Student: The target is pyrimidine dimer DNA glycosylase from Vitreoscilla, possibly just one domain of it: MRLWHHDLLPYLPRSQLLAQWRELNSIYAKEDQHVLINYVYEYPKEDLYAYSLMVVAQMQARGFQIRAWDKYEAYFAAYRTLKPSQLPRQPFAKHHDGAYLNVCFFNLYEKWVCGQKDYPIELFESLKNFWLTKTAAQNSDKEVFLNSLLRSIS

The starting design is a 65-residue minibinder: SKKEVKKLKKKDVQAIYNVYEAAEKYLKNPTEETKKEVKKKKNEFRVVGKKLKKEKKKLKEEEAQ

Here is the predicted structure of the unmutated complex.
């Protein structure tokens, strides 16, 4: 159980995206306790709401039918009037840092090389390109190094 | 076996992450010590890579028979 880095939500395979929604619903239902997610409760609830909206947006963009809204709606009832512009753009910013991005990226990369069936090549290539661009930070020498590193993995 | 190949794939990913981490430390603080660490991690990655290549070849030959 974990919250994937918010920047990687667009690149999750189906299994991990659907599991993320189930794990969020466990938080909505009973504020589930787990060493890897307990930091969530140390942030304003707006962070979890923003994160939840990102997960929902990804599920909807892929045509998934979300049936169980009751826990989500009850948990965020006081937040219904907030517009996206009023929410943190980087939920959990201190915890979801560059080091956490790397941990998450290499975890997803491991799933790919181990043959996870529901990871389309186009989605995985998009993940790699995102990580490369973000991590190189417009430094061409670093970009060359990171490209070489990624070729070593494949 | 397929199980052994999968185990080595996980070690391969970890080894390359270790190379990345060591390289970042060297770029931030170029010393003989950080340079040695990069070389060490690259060697560990090479060793795992050789094992993985050998095990994949073995599995492919077994499946062809």
């Amino acid at each position: 159980m974990r919250l994937w880095h918010h920047d990687l939500l667009p690149y999750l395979p189906r299994s991990q995206l659907l599991a993320q929604w189930r794990e969020l619903n466990s938080i909505y239902a009973k504020e589930d306790q787990h060493v890897l997610i307990n930091y969530v409760y140390e942030y304003p609830k707006e962070d979890l709401y923003a994160y939840s909206l990102m997960v929902v947006a990804q599920m909807q963009a892929r045509g998934f039918q979300i049936r169980a809204w009751d826990k989500y709606e009850a948990y965020f009832a006081a937040y219904r009037t907030l517009k996206p512009s009023q929410l943190p753009r980087q939920p959990f910013a201190k915890h979801h840092d560059g080091a956490y991005l790397n941990v998450c990226f290499f975890n997803l990369y491991e799933k790919w090389v181990c043959g996870q069936k529901d990871y389309p090549i186009e989605l995985f290539e998009s993940l790699k390109n995102f990580w490369l661009t973000k991590t190189a930070a417009q430094n061409s020498d670093k970009e060359v190094f990171l490209n070489s590193l990624l070729r070593s993995i494949s | 076996s397929k199980k052994e190949v999968k185990k080595l794939k996980k070690k391969d990913v970890q080894a390359i992450y270790n190379v990345y981490e060591a390289a970042e430390k060297y770029l931030k603080n170029p010393t003989e010590e950080t340079k040695k660490e990069v070389k060490k991690k690259k060697n560990e990655f090479r060793v795992v890579g050789k094992k993985l290549k050998k095990e994949k070849k073995k599995l492919k030959e077994e499946e062809a028979q």

Which site are we looking at?

Tutor: A mostly helical surface, including the target's N102 to C114, W131, T135 and D141 to I153. All structures and binding effects here are computed, not measured.

Student: What does G49A do in the binder's second helix?

Tutor: The starting design has no reliable placement on the target, so G49 has no known partner. The edit is predicted to diminish binding. Alanine generally suits helices, but this variant is also unplaced, and contacts offer no explanation.

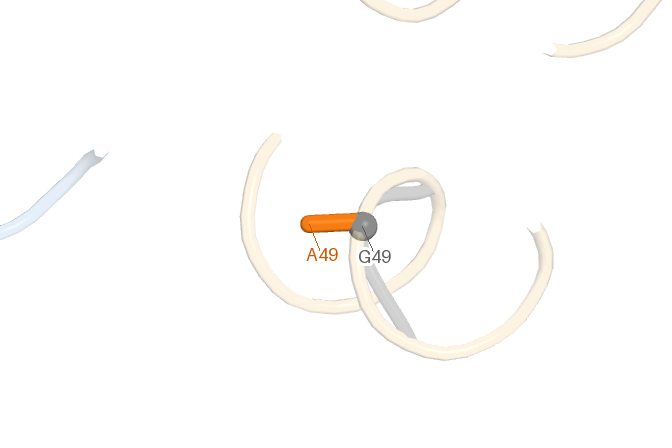
G49A, with the old binder overlaid on the new pose and no target residue near enough to draw; close-ups show old side chains gray, new ones orange and target residues blue. The close-ups each come from a single predicted structure, whose polar contacts are dashed; a bond that most other predictions lack is treated as absent in the text.

Student: And I16Q, in the first helix?

Tutor: I16 likewise has no defined contacts. Predicted binding is about unchanged by the polar replacement, and the pose stays uncertain.

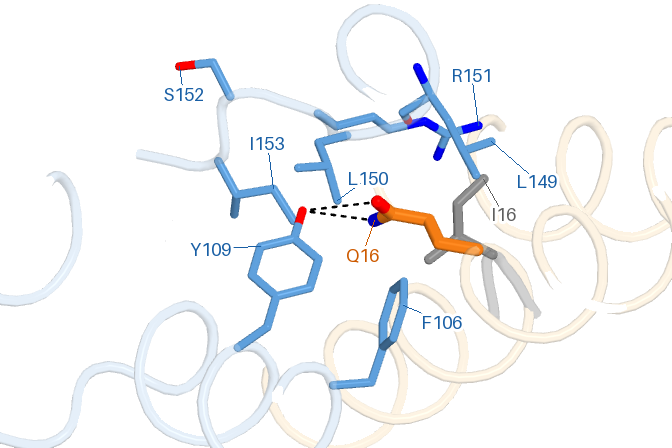
I16Q with the target's F106, Y109, L149 and I153.

Student: What about Y20F, removing a hydroxyl from that helix?

Tutor: Y20 has no established partner, and the edit is predicted to diminish binding. Without a trustworthy pose, I can't say why.

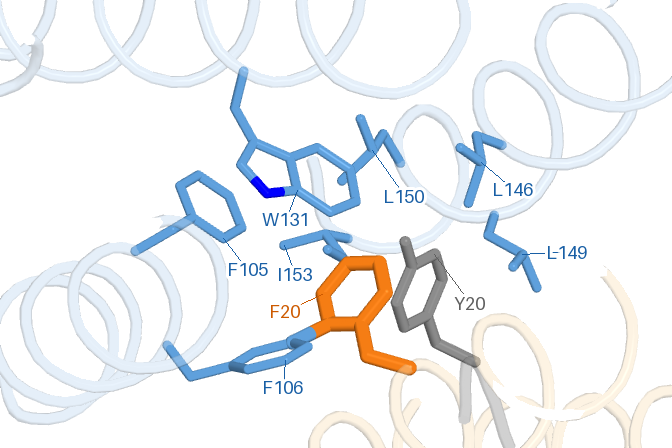
Y20F with the target's F106, W131 and L146.

Student: K10Q takes a positive charge off the first helix. What follows?

Tutor: What K10 touches is unknown. Binding is predicted to diminish, with no dependable contacts to explain it.

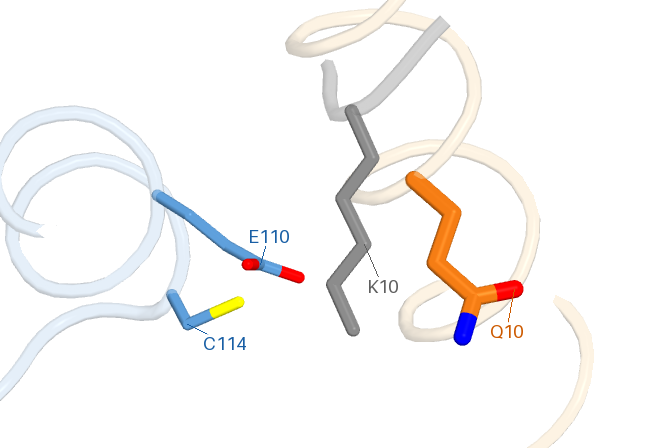
K10Q with the target's E110 and C114.

Student: How about I16M, Y20R and E24L together?

Tutor: None of these first-helix residues has an assignable contact. The combination is predicted to diminish binding. It remains unplaced, and no single edit can be blamed.

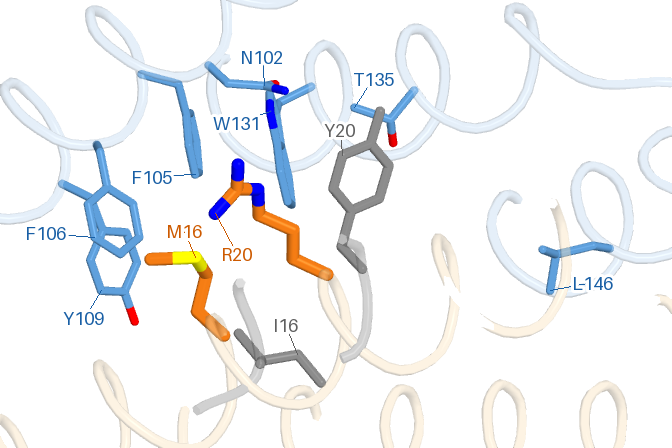
Y20R and I16M with the target's N102, F106, Y109 and W131.

Student: And K10I, E24V and F45G?

Tutor: These replace two charges and a second-helix ring, all without known partners. Again, the prediction is diminished binding. Glycine may loosen the helix, but with the pose unresolved that is a guess.

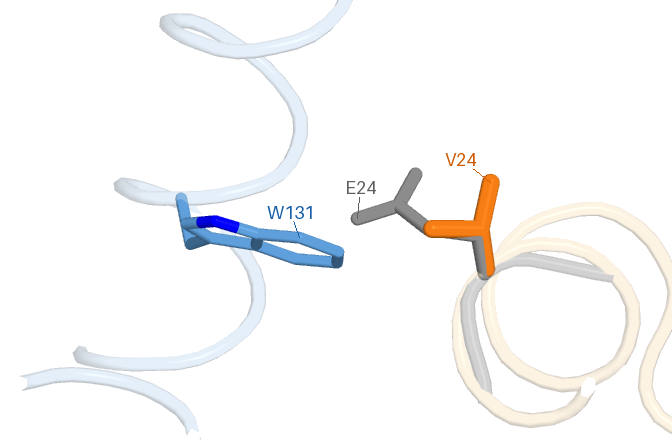
E24V with the target's W131, the old binder overlaid on the new pose.

Student: What happens with D12N, Y20V and E24F?

Tutor: Two acids and a tyrosine leave the first helix, none with defined contacts. This is predicted to diminish binding, and no credible interface shows why. The starting sequence remains the best design so far.

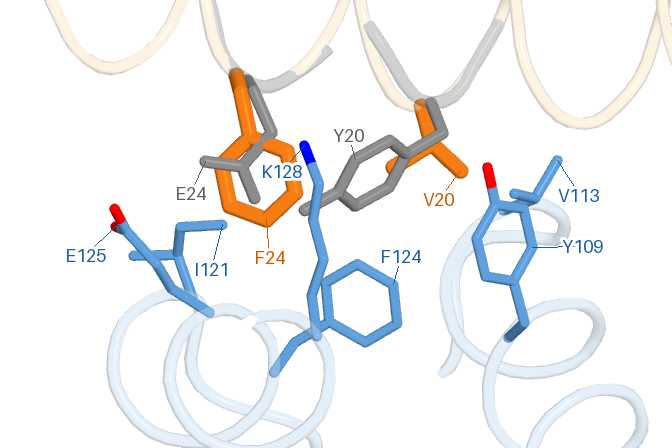
Y20V and E24F with the target's Y109, V113, F124 and E125, the old binder overlaid on the new pose.

Student: What about K6Y, L27F and F45L?

Tutor: K6 and L27 sit toward opposite ends of the first helix and F45 in the second, all without known partners. The trio is predicted to boost binding greatly, giving a new best design so far and a credible pose. Y6 rests against the target's C114, F27 meets K142 and F145, and L45 grazes L149. The two rings may anchor the helix at both ends, though no edit is tested alone.

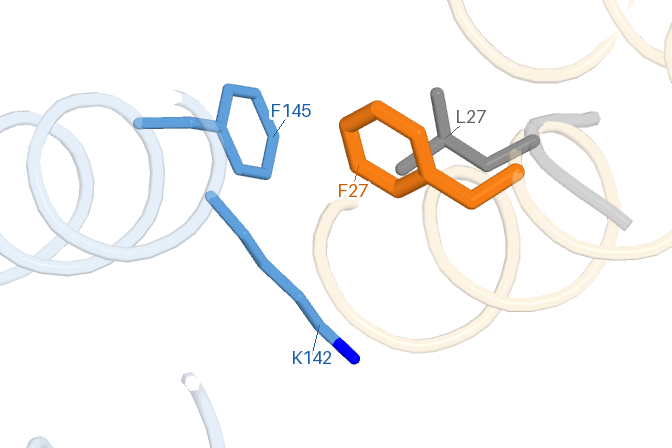
L27F with the target's K142 and F145.

Student: Building on that, what does Y17H do?

Tutor: The binder's Y17 lies against the target's F106. Predicted binding hardly moves, so Y17 stays. Histidine keeps the contact, suggesting that a smaller ring can serve here.

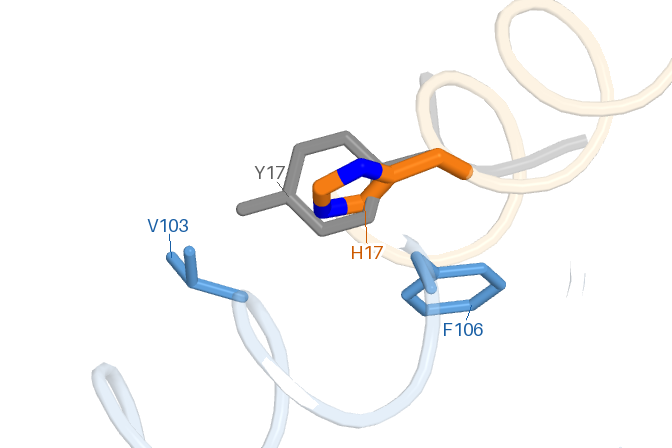
Y17H with the target's V103 and F106.

Student: And K10R, V13A and Y20K?

Tutor: K10 touches the target's E110, and V13 sits against Y109, E110 and V113. Y20 hydrogen-bonds to N102 and nestles among F106, W131, T135 and L146. Binding is predicted to diminish sharply, and the pose becomes unreliable. Shrinking V13 and putting a charge into a largely hydrophobic pocket are both plausible causes.

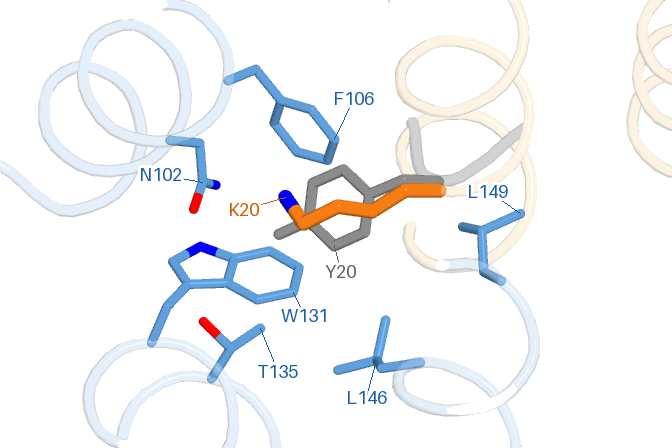
Y20K with the target's N102, F106, W131 and L146, the variant overlaid on the earlier pose.

Student: What does Y20F do in this background?

Tutor: Y20 starts in that same pocket, bonded to the target's N102. The edit is predicted to boost binding greatly and is carried forward. F20 gives up the hydrogen bond but touches the same five residues, so the hydroxyl may cost more to bury than it repays. The same edit fares poorly in the starting design, perhaps because the benefit needs a helix that is already seated.

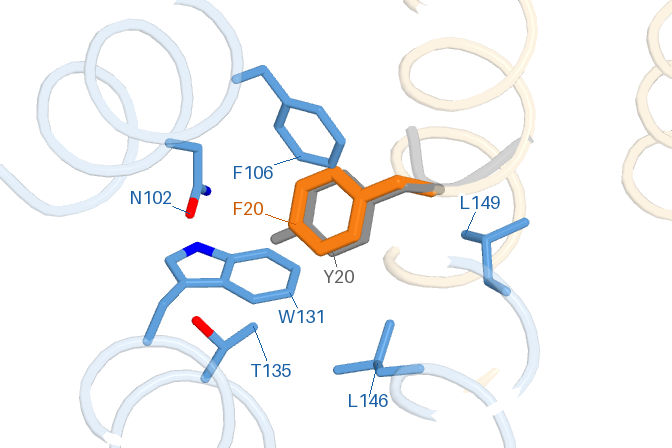
Y20F with the target's N102, F106, W131, T135 and L146.

Student: How about D12L, V13I and F20Q?

Tutor: D12 only brushes the target's I153, V13 meets Y109, E110 and V113, and F20 occupies the pocket. A steep drop in binding is predicted, and the binder loses its defined placement. Glutamine probably replaces the ring poorly, although the other edits may contribute.

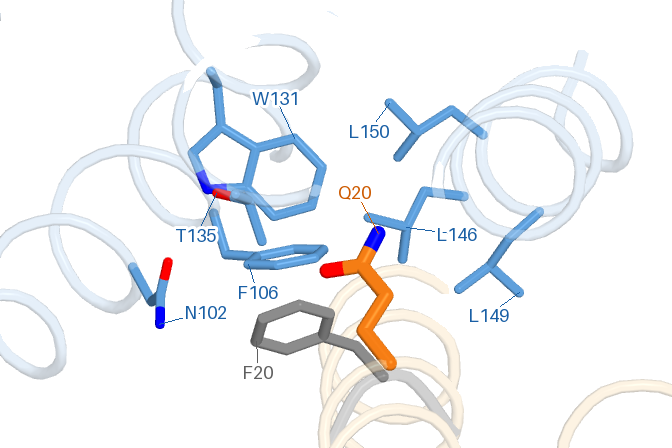
F20Q with the target's F106, W131 and L146, the variant overlaid on the earlier pose.

Student: And K9W, Y17I and F20Q?

Tutor: K9 lies along the target's V113 and C114, while Y17 and F20 both touch F106. These edits are predicted to diminish binding severely, again leaving no dependable pose. Sharing F20Q with the previous variant casts suspicion on that edit without isolating it.

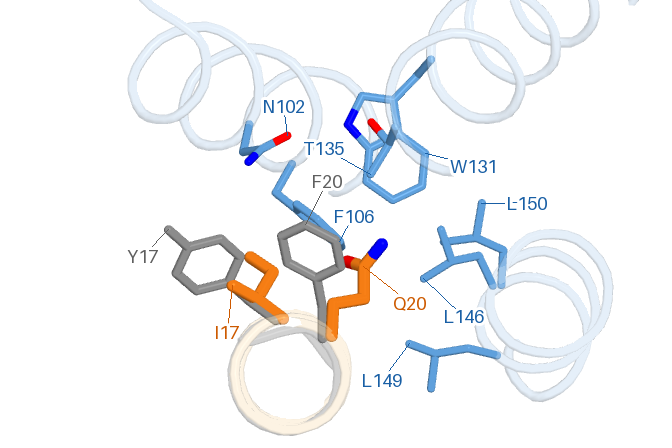
F20Q and Y17I with the target's N102, F106 and W131, the variant overlaid on the earlier pose.

Student: What about D12F alone?

Tutor: D12 has just that faint contact with the target's I153. The edit is predicted to diminish binding markedly. The pose shifts and F12 finds no lasting partner, so the ring may be hard to accommodate among these neighbors.

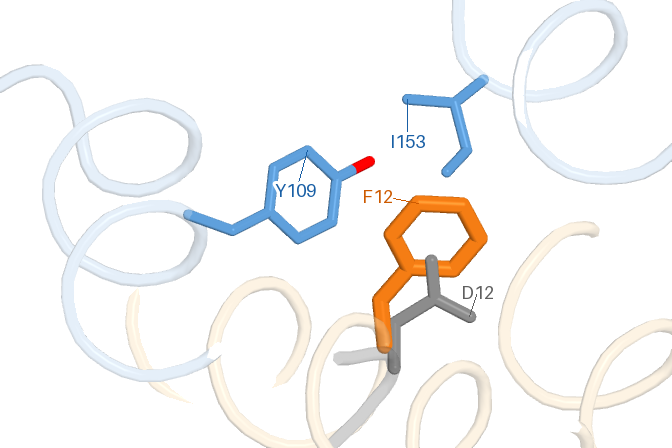
D12F with the target's Y109 and I153.

Student: And F20W, a larger ring?

Tutor: F20 contacts the target's N102, F106, W131, T135 and L146. With tryptophan, predicted binding falls a long way. W20 keeps the first three contacts but loses T135 and L146, suggesting that it is too bulky to settle in as well.

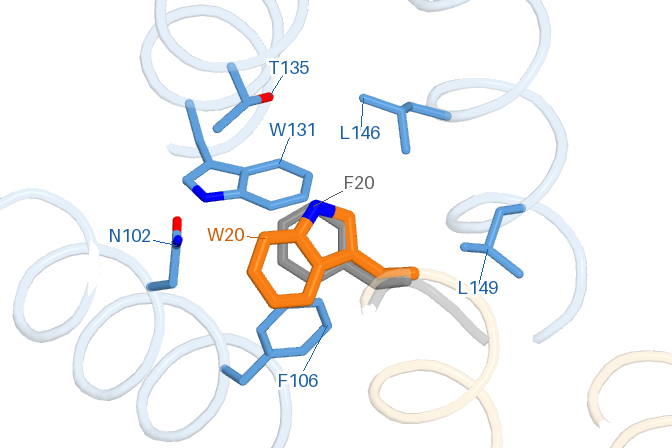
F20W with the target's N102, F106, W131, T135 and L146.

Student: What do D12F, I16Q and Y17F do together?

Tutor: D12 skims the target's I153, I16 rests on L149 and I153, and Y17 touches F106. The set is predicted to boost binding and becomes the best design so far. F12 now lies against I153, and F17 reaches V103 as well as F106. Q16 contacts Y109 and L149, hydrogen-bonding to the former and to the latter's backbone. Since D12F alone is unfavorable, it seems to need its companions. Perhaps Q16 frees I153 for the ring while gaining polar partners itself.

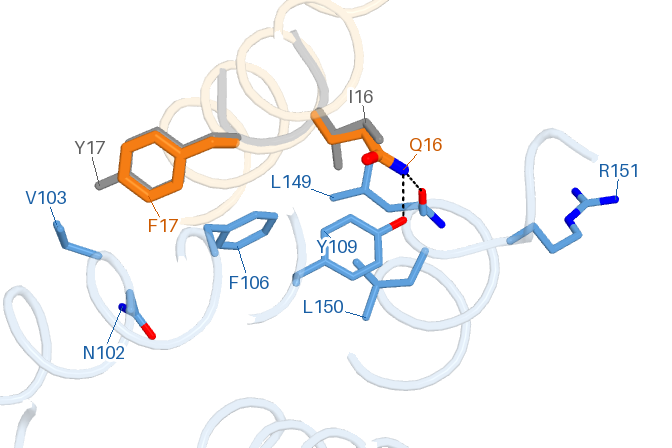
I16Q and Y17F with the target's V103, F106, Y109 and L149.

Student: What about K10R on its own?

Tutor: K10 lies against the target's E110. Predicted binding is essentially level, so lysine stays. R10 adds a salt bridge to E110, but such pairs often gain little when water competes for both charges.

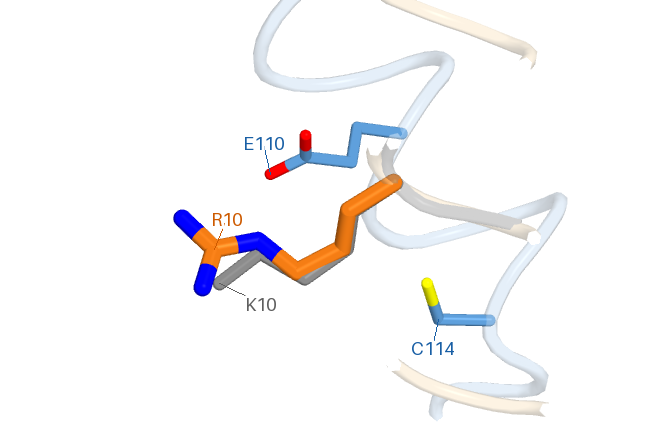
K10R with the target's E110 and C114.

Student: And F17W, F27V and K56I?

Tutor: F17 touches the target's V103 and F106, and F27 covers D141, K142 and F145. K56, in the second helix, hydrogen-bonds to the backbone of I153. The combination is predicted to diminish binding heavily. The binder sits differently, with W17 at D141 and K142, V27 at I121 and E125, and I56 without a consistent partner. Altering three contact points probably undoes the original fit.

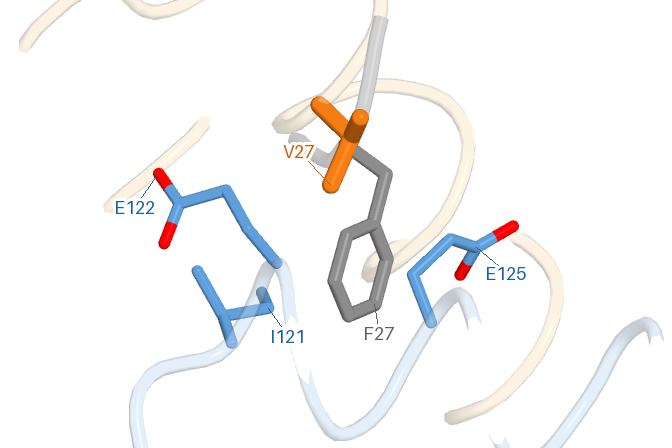
F27V with the target's I121, E122 and E125, the old binder overlaid on the new pose.

Student: Which design is best overall?

Tutor: The one carrying K6Y, D12F, I16Q, Y17F, Y20F, L27F and F45L. It has a confidently modelled interface and is predicted to bind far better than the start: SKKEVYKLKKKFVQAQFNVFEAAEKYFKNPTEETKKEVKKKKNELRVVGKKLKKEKKKLKEEEAQ

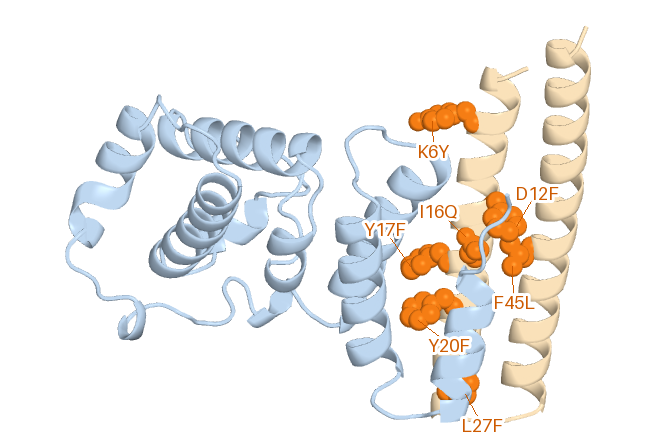
The final complex, with the target pale blue, the binder pale orange and side chains that differ from the start as orange spheres.

Student: So what does this target want from a binder?

Tutor: The predictions favor one long, largely hydrophobic helical face. Its clearest requirement is phenylalanine at binder position 20, in the pocket lined by the target's F106, W131 and L146. Toward the ends, the favored design has rings at 6 and 27, meeting the target's C114 and F145. Between them, V13 sits against the target's Y109 and V113, and a modest ring at 17 meets F106. F12 is favored alongside F17 and the hydrogen-bonding Q16.

Around that core, the binder's V19 and A23 add nonpolar contact with the target's F145, and E24 forms a salt bridge to K142. The second helix supports this, with the binder's K42 at F145 and its L52 and K56 at I153. Lysine or arginine serves at position 10.

The predictions argue against tryptophan at 20 and, less directly, polar or charged residues there. They also disfavor adding F12 alone or changing 17, 27 and 56 together as above. An extra hydrogen bond or salt bridge need not help, and an edit's predicted value can reverse when the rest of the binder changes.